Side-chain preferences of a helical minibinder against a Photobacterium EF-hand protein

The starting design is a 73-residue minibinder that lays two helices across an EF-hand domain-containing protein from Photobacterium, meeting both ends of the target chain.

Target sequence: MAIYHDKFIEAKVVQQGKVSSGDIMGAFPLDLKRANEILKFYSVKNTGSIEYSDIEHLYKQTDSFRPLYHNCDPDEVIKAIGLLFK

Starting binder sequence: MSLSALRRHLRRLIRIVFSLLREAAEILRSGEADPEERRDARDFIRKADRHFGRNIRELEREIRRAERRERRA

The predicted pose of the binder on its target:
């Protein structure tokens, strides 16, 4: 399992309270199927921390959220990944 | 943002990128990662190789321009 995908997911969740497959595809060279799998894998790894919303079609932070990777600044992670973007 | 703050910010971002690239490289070395994980890691490293160097060089040029402006002030 790719820890670097998880770090981005957590950064988005902490910063915005939510994360979508579109966020994943915007950050990484992944197709939709793979982005959905990565989100599902994270939700299982960190059980109860995020929950899928059928209304918004994305994962939302729950009151039980606990990040797996405590030492990452969410804003800096997102900006760093942006350096890989044109 | 001050010039020194800009340089510190850039160094932090570079460290984060290299940390993520190290993780992707570990996947390629592990021998236990499945083919999809390997493909994802290769594609991420390729994206970084294509874009990261260019973007860092551009940002360094902006910092040098700002340094010249400060010396004139």

The binder's first helix runs from target Glu76 and Ala80 toward target Tyr4. Its second reaches from target Met1 and Arg34, past Pro29, to Leu83 and Leu84. All structures and effects on binding described here are a prediction model's presumably reasonable estimates, and none has been measured.

The first mutant changes binder glutamate 36 to tyrosine, histidine 51 to tryptophan and phenylalanine 52 to tryptophan, and predicted affinity decreases sharply. Glu36 originally pairs with target Arg34, while the other two lie against target Leu84. The mutant cannot be placed reliably, perhaps because of the added bulk, and no single edit can be blamed.

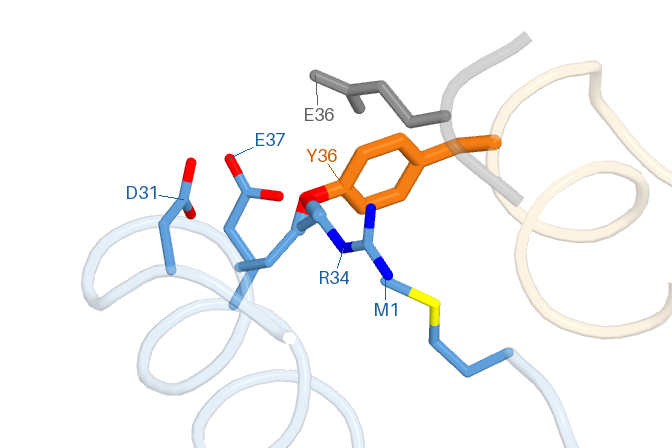
Glutamate 36 to tyrosine near target Arg34 and Glu37, with the old side chain gray, the new one orange and target residues blue. In every panel, a dashed line is a polar contact in that particular model; the discussion ignores those that don't recur across predictions.

Changing glutamate 36 to alanine increases predicted affinity. The glutamate forms a salt bridge with target Arg34 but also sits near the negative target Glu37, whereas alanine only grazes Arg34. Relief of that repulsion plausibly outweighs the lost bridge. This mutant becomes the running best.

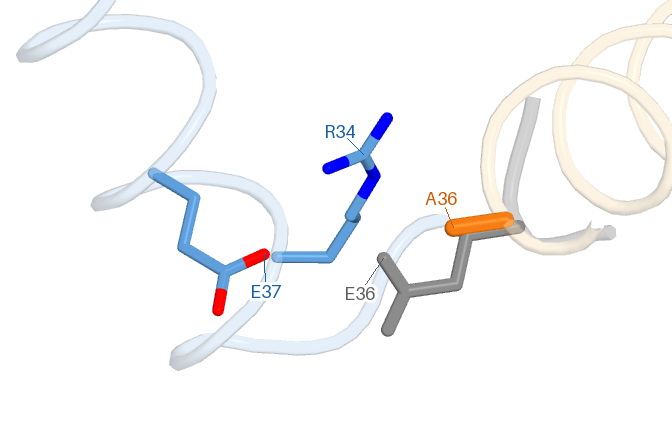
Glutamate 36 to alanine, beside target Arg34 and Glu37.

Predicted affinity decreases with leucine 13 to alanine. The leucine spans target Glu76, Lys79 and Ala80, but alanine reaches only Ala80, probably leaving too much of that helix uncovered.

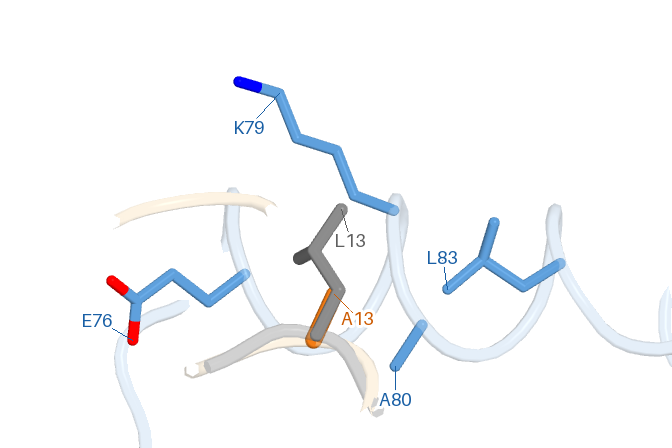
Leucine 13 to alanine, facing target Glu76, Lys79 and Ala80.

Together, phenylalanine 18 to arginine and leucine 20 to phenylalanine increase predicted affinity. Position 18 has no lasting target contact in either form. Phe20 retains the leucine's contacts with target Tyr4 and Ile81 and adds Lys7 and Val77. The ring may better fill the space between the target's terminal helices, although neither edit is tested alone. Both are carried forward.

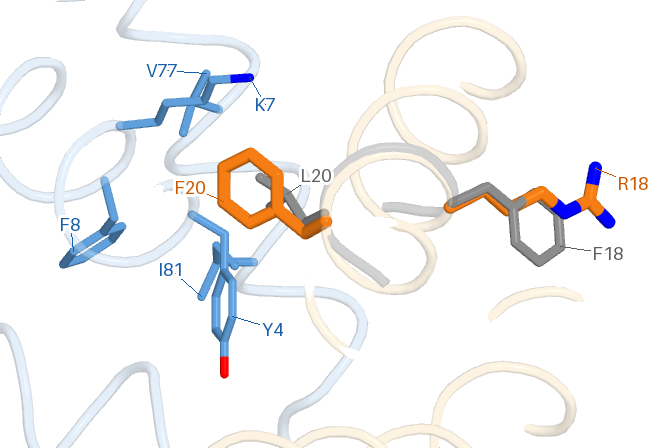
Leucine 20 to phenylalanine and phenylalanine 18 to arginine, with target Tyr4, Lys7, Val77 and Ile81.

A mutant combining glutamate 37 to aspartate, phenylalanine 44 to methionine and lysine 47 to alanine increases predicted affinity. Binder Asp37 preserves a hydrogen bond to the backbone of target Met1 and gains a salt bridge with target Arg34. Met44 stays against target Tyr4 and Leu84 but trades Phe28 and Pro29 for Phe85, and Ala47 likewise meets target Phe85 instead of Pro29 and Leu84. Elsewhere, binder His9 gains a hydrogen bond to target Glu76. The benefit could come from the polar contacts or the repacking, and all three edits join the running best.

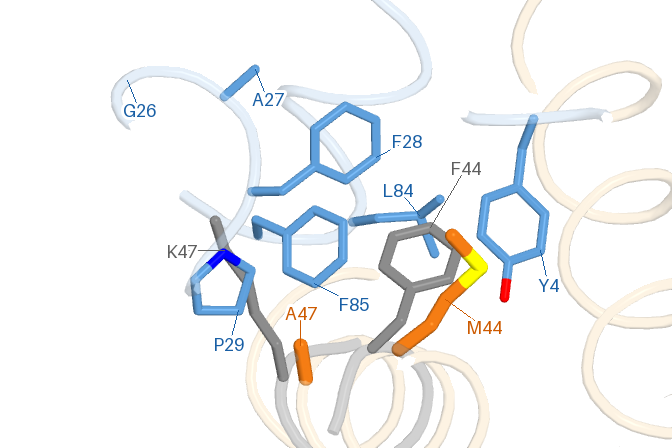
Phenylalanine 44 to methionine and lysine 47 to alanine, among target Tyr4, Phe28, Pro29, Leu84 and Phe85.

With leucine 13 to tyrosine, isoleucine 16 to valine and alanine 41 to glycine, predicted affinity decreases steeply. Leu13 and Ile16 normally cover target Glu76 and Ala80, and Ala41 brushes target Tyr4. No dependable complex emerges, which could reflect a poorer fit or a helix loosened by glycine.

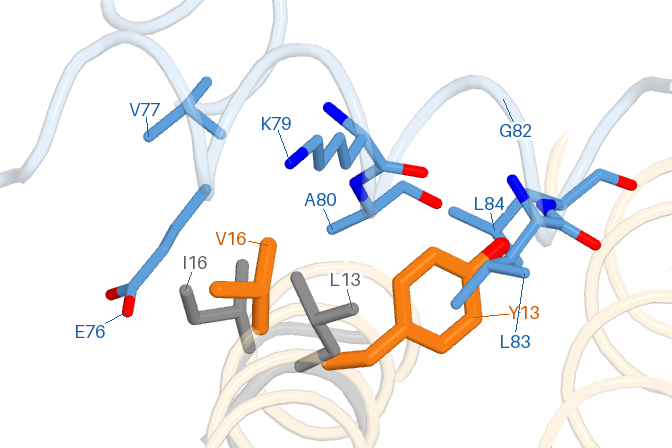
Leucine 13 to tyrosine and isoleucine 16 to valine, overlaid on the earlier pose near target Glu76, Ala80 and Leu83.

Changing isoleucine 16 to valine, glutamate 23 to glutamine and methionine 44 to asparagine greatly decreases predicted affinity. In the running best, Ile16 meets target Glu76 and Ala80, Glu23 hydrogen-bonds to the backbone of target Ile3 and Tyr4, and Met44 lies among target Tyr4, Leu84 and Phe85. Polar asparagine may suit that hydrophobic patch poorly, but the mutant's placement is too uncertain to tell.

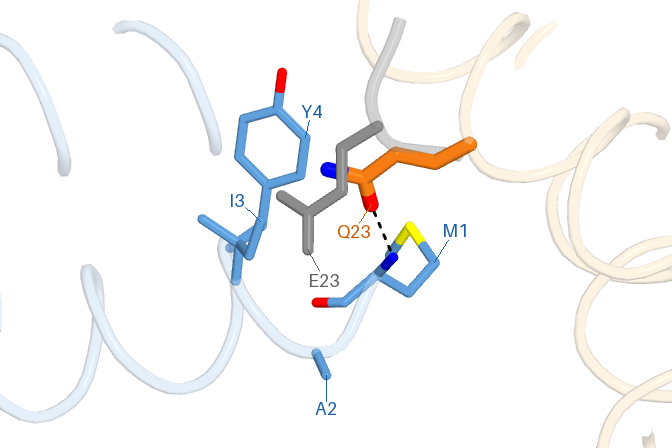
Glutamate 23 to glutamine, beside target Met1 through Tyr4.

Aspartate 43 to arginine decreases predicted affinity. The aspartate only skims target Pro29 and Phe85, while arginine rests on Pro29 and hydrogen-bonds to its backbone. Binder Val17 loses contact with target Leu83, but the local contacts do not explain the decline.

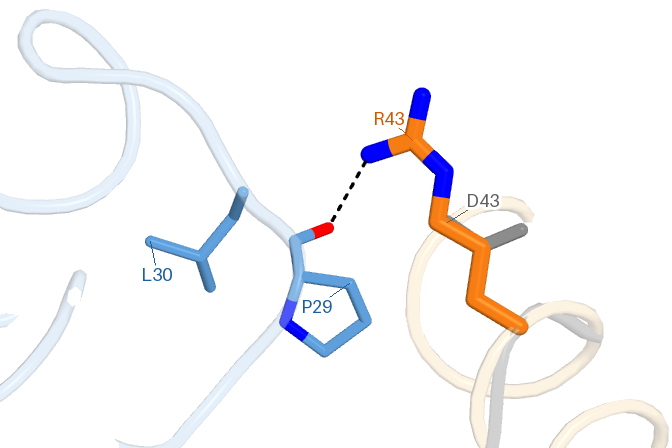
Aspartate 43 to arginine, near target Pro29 and Leu30.

Pairing histidine 9 to phenylalanine with leucine 10 to tyrosine brings a large decrease in predicted affinity. Phe9 touches target Glu76 and Lys79 but cannot form the histidine's hydrogen bond to Glu76. Neither residue at position 10 engages the target consistently, so position 9 seems the likelier cause.

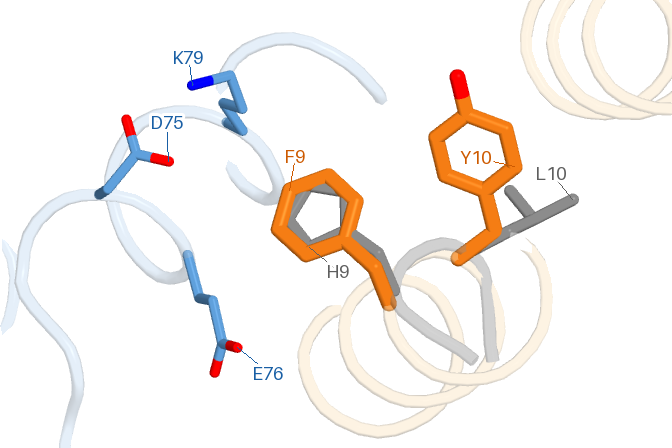
Histidine 9 to phenylalanine and leucine 10 to tyrosine, with target Glu76 and Lys79.

Predicted affinity decreases strongly with valine 17 to glycine, alanine 24 to leucine and phenylalanine 52 to aspartate. Glycine gives up most of the valine's contact with target Ala80, Leu83 and Leu84, and Asp52 loses a marginal contact with target Leu83. Leu24 meets target Tyr4 more fully than alanine does, apparently without compensating.

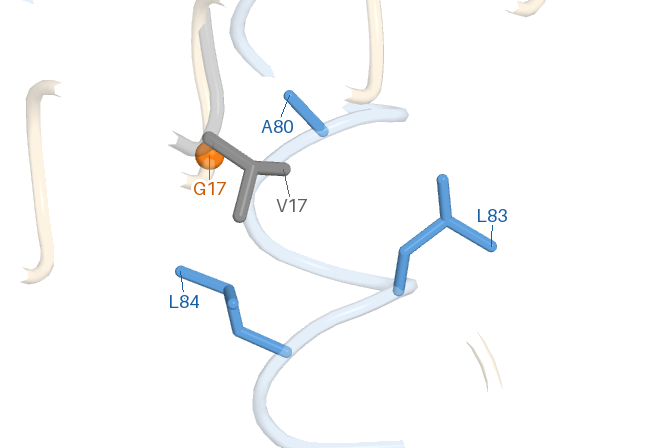
Valine 17 to glycine, facing target Ala80, Leu83 and Leu84.

Valine 17 to alanine with alanine 48 to glycine also decreases predicted affinity greatly. Both original residues reach target Leu84, Ala48 only faintly, and the mutant has no well-defined position on the target. Reduced hydrophobic contact and a more flexible helix are both possible causes.

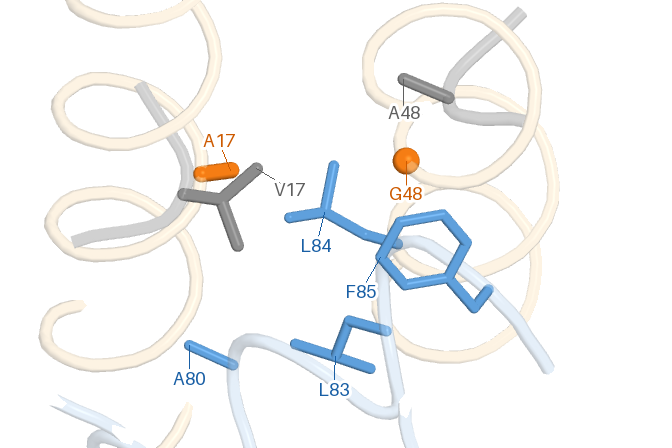
Valine 17 to alanine and alanine 48 to glycine, overlaid on the earlier pose near target Ala80, Leu83 and Leu84.

For valine 17 to leucine, predicted affinity decreases sharply. Leucine reaches the same target residues, Ala80, Leu83 and Leu84, yet binder His9 loses target Glu76 and binder Phe20 loses target Leu84. The longer side chain may displace its neighbours. Taken with the glycine and alanine mutants, this suggests a site sized for valine.

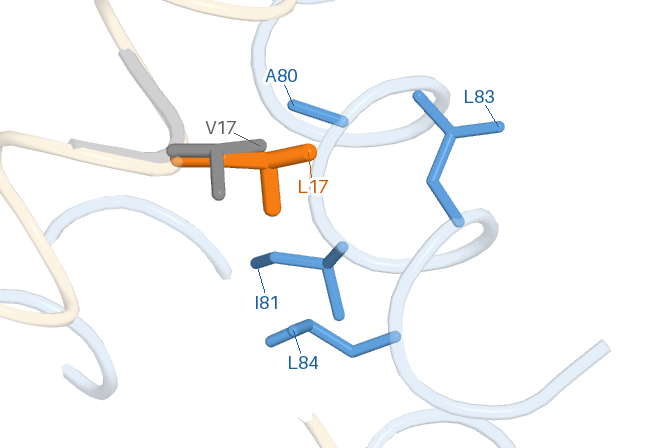
Valine 17 to leucine, against target Ala80, Ile81, Leu83 and Leu84.

Histidine 51 to asparagine leaves predicted affinity essentially unchanged. Histidine lies along target Leu84, Phe85 and Lys86, while asparagine keeps Lys86 and hydrogen-bonds to the Leu84 backbone. Binder Asp37 also loses its hydrogen bond to target Met1. The changes appear to balance, and the running best keeps His51.

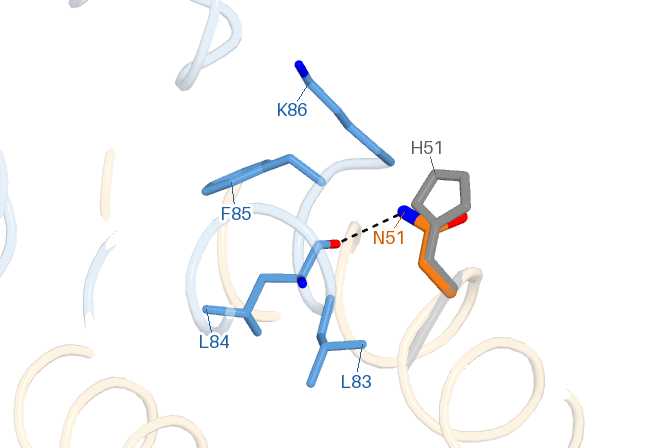
Histidine 51 to asparagine, beside target Leu83 through Lys86.

On its own, histidine 9 to phenylalanine produces a large decrease in predicted affinity. The ring again meets target Glu76 and Lys79 without a hydrogen bond. This edit is therefore harmful without any change at position 10, suggesting that nonpolar contact cannot replace the bond to Glu76.

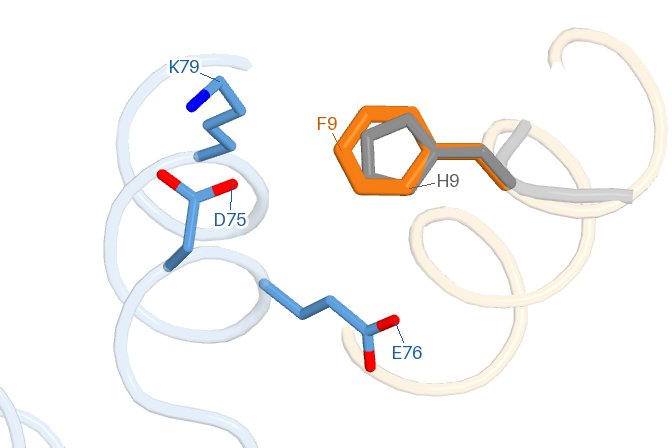
Histidine 9 to phenylalanine, near target Asp75, Glu76 and Lys79.

Combining arginine 12 to tyrosine, alanine 24 to isoleucine and isoleucine 27 to methionine decreases predicted affinity steeply. Tyrosine cannot reproduce the arginine's salt bridge with target Glu76, and the other edits reshape the surface facing target Tyr4. The modelled complex is unreliable, and the contributions cannot be separated.

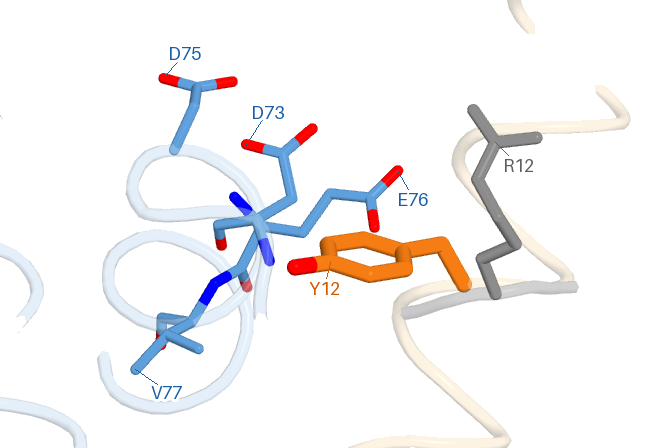
Arginine 12 to tyrosine, overlaid on the earlier pose near target Asp73, Asp75 and Glu76.

Predicted affinity decreases with arginine 12 to glutamate, histidine 51 to glutamine and isoleucine 56 to valine. Glu12 replaces the salt bridge to target Glu76 with a presumably repulsive like charge. Looser packing may contribute too, since Gln51 only brushes the target's last residues and Val56 loses a faint contact with target Leu83.

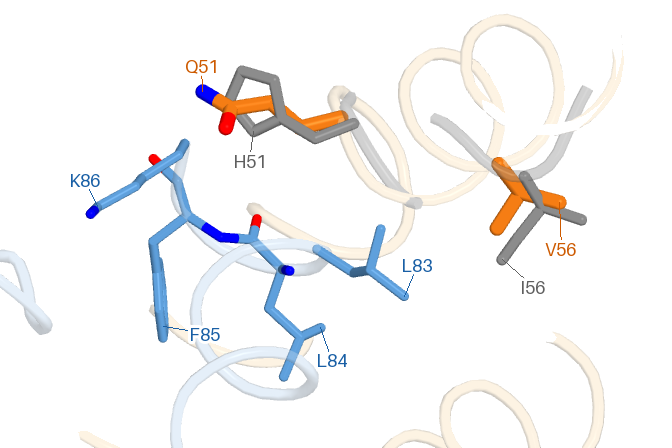
Histidine 51 to glutamine and isoleucine 56 to valine, with target Leu83 through Lys86.

Isoleucine 45 to leucine decreases predicted affinity. Neither side chain maintains contact with the target, so the interface offers no explanation.

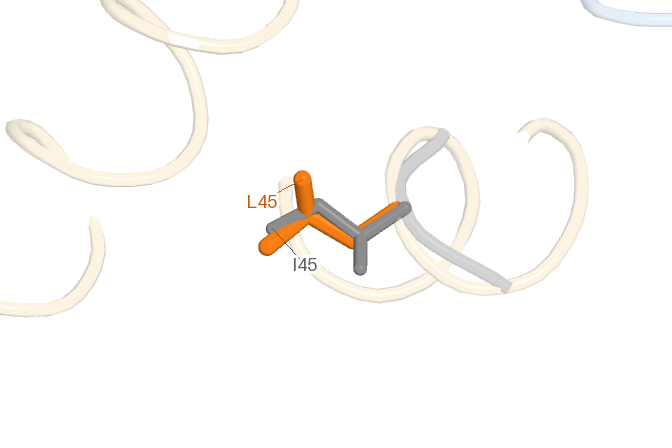
Isoleucine 45 to leucine, with no target residue close enough to draw.

When leucine 13 to alanine accompanies valine 17 to alanine, predicted affinity decreases greatly. The original pair covers target Glu76, Lys79, Ala80, Leu83 and Leu84. Two methyl groups probably cannot fill that space, and no convincing bound arrangement is found.

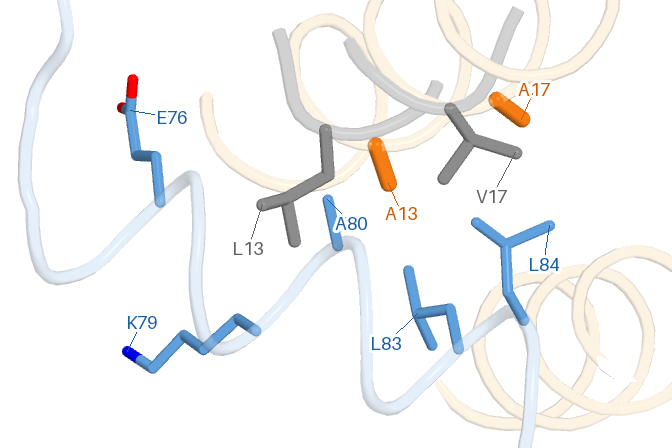
Leucine 13 to alanine and valine 17 to alanine, overlaid on the earlier pose near target Glu76, Ala80 and Leu83.

With leucine 21 to arginine, alanine 41 to valine and isoleucine 56 to phenylalanine, predicted affinity decreases sharply. Leu21 ordinarily rests against target Leu84, while Ala41 and Ile56 lightly touch target Tyr4 and Leu83, respectively. A buried charge or crowding could be responsible, but the mutant's position is unresolved.

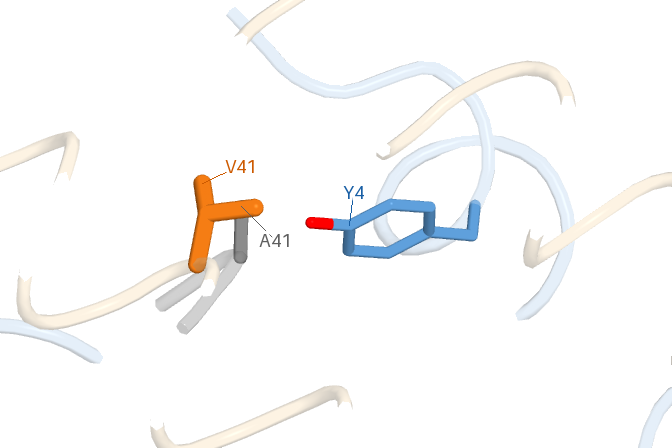
Alanine 41 to valine, overlaid on the earlier pose beside target Tyr4.

The best design overall is the fifth mutant, which carries Arg18, Phe20, Ala36, Asp37, Met44 and Ala47. Its predicted affinity is far above that of the starting design, and its interface is modelled with confidence.

Final binder sequence: MSLSALRRHLRRLIRIVRSFLREAAEILRSGEADPADRRDARDMIRAADRHFGRNIRELEREIRRAERRERRA

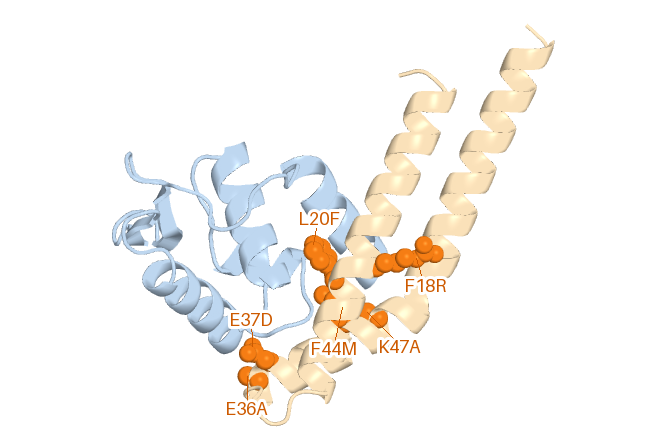
The whole final complex, with the target pale blue, the binder pale orange and side chains that differ from the start as orange spheres.

The predictions favor a closely fitted hydrophobic face against the target's last helix, formed by binder Leu13, Ile16, Val17 and Leu21. Single edits support a side chain longer than alanine at 13 and valine over leucine at 17. Around target Tyr4, the favored design places aromatic Phe20, flexible Met44, aliphatic Ile27 and backbone-bonding Glu23, with a small Ala47 against target Phe85, although these positions are tested only in combinations.

At the edges, the predictions favor a hydrogen-bonding His9 and a positive Arg12 facing target Glu76, and acidic Asp37 and Asp40 facing target Arg34, with a small neutral residue at binder position 36. Position 51 accepts histidine or asparagine. They disfavor like charges near target Glu37 or Glu76, phenylalanine at binder position 9, arginine at 43, leucine at 45, and trimming the side chains that cover target Ala80, Leu83 and Leu84.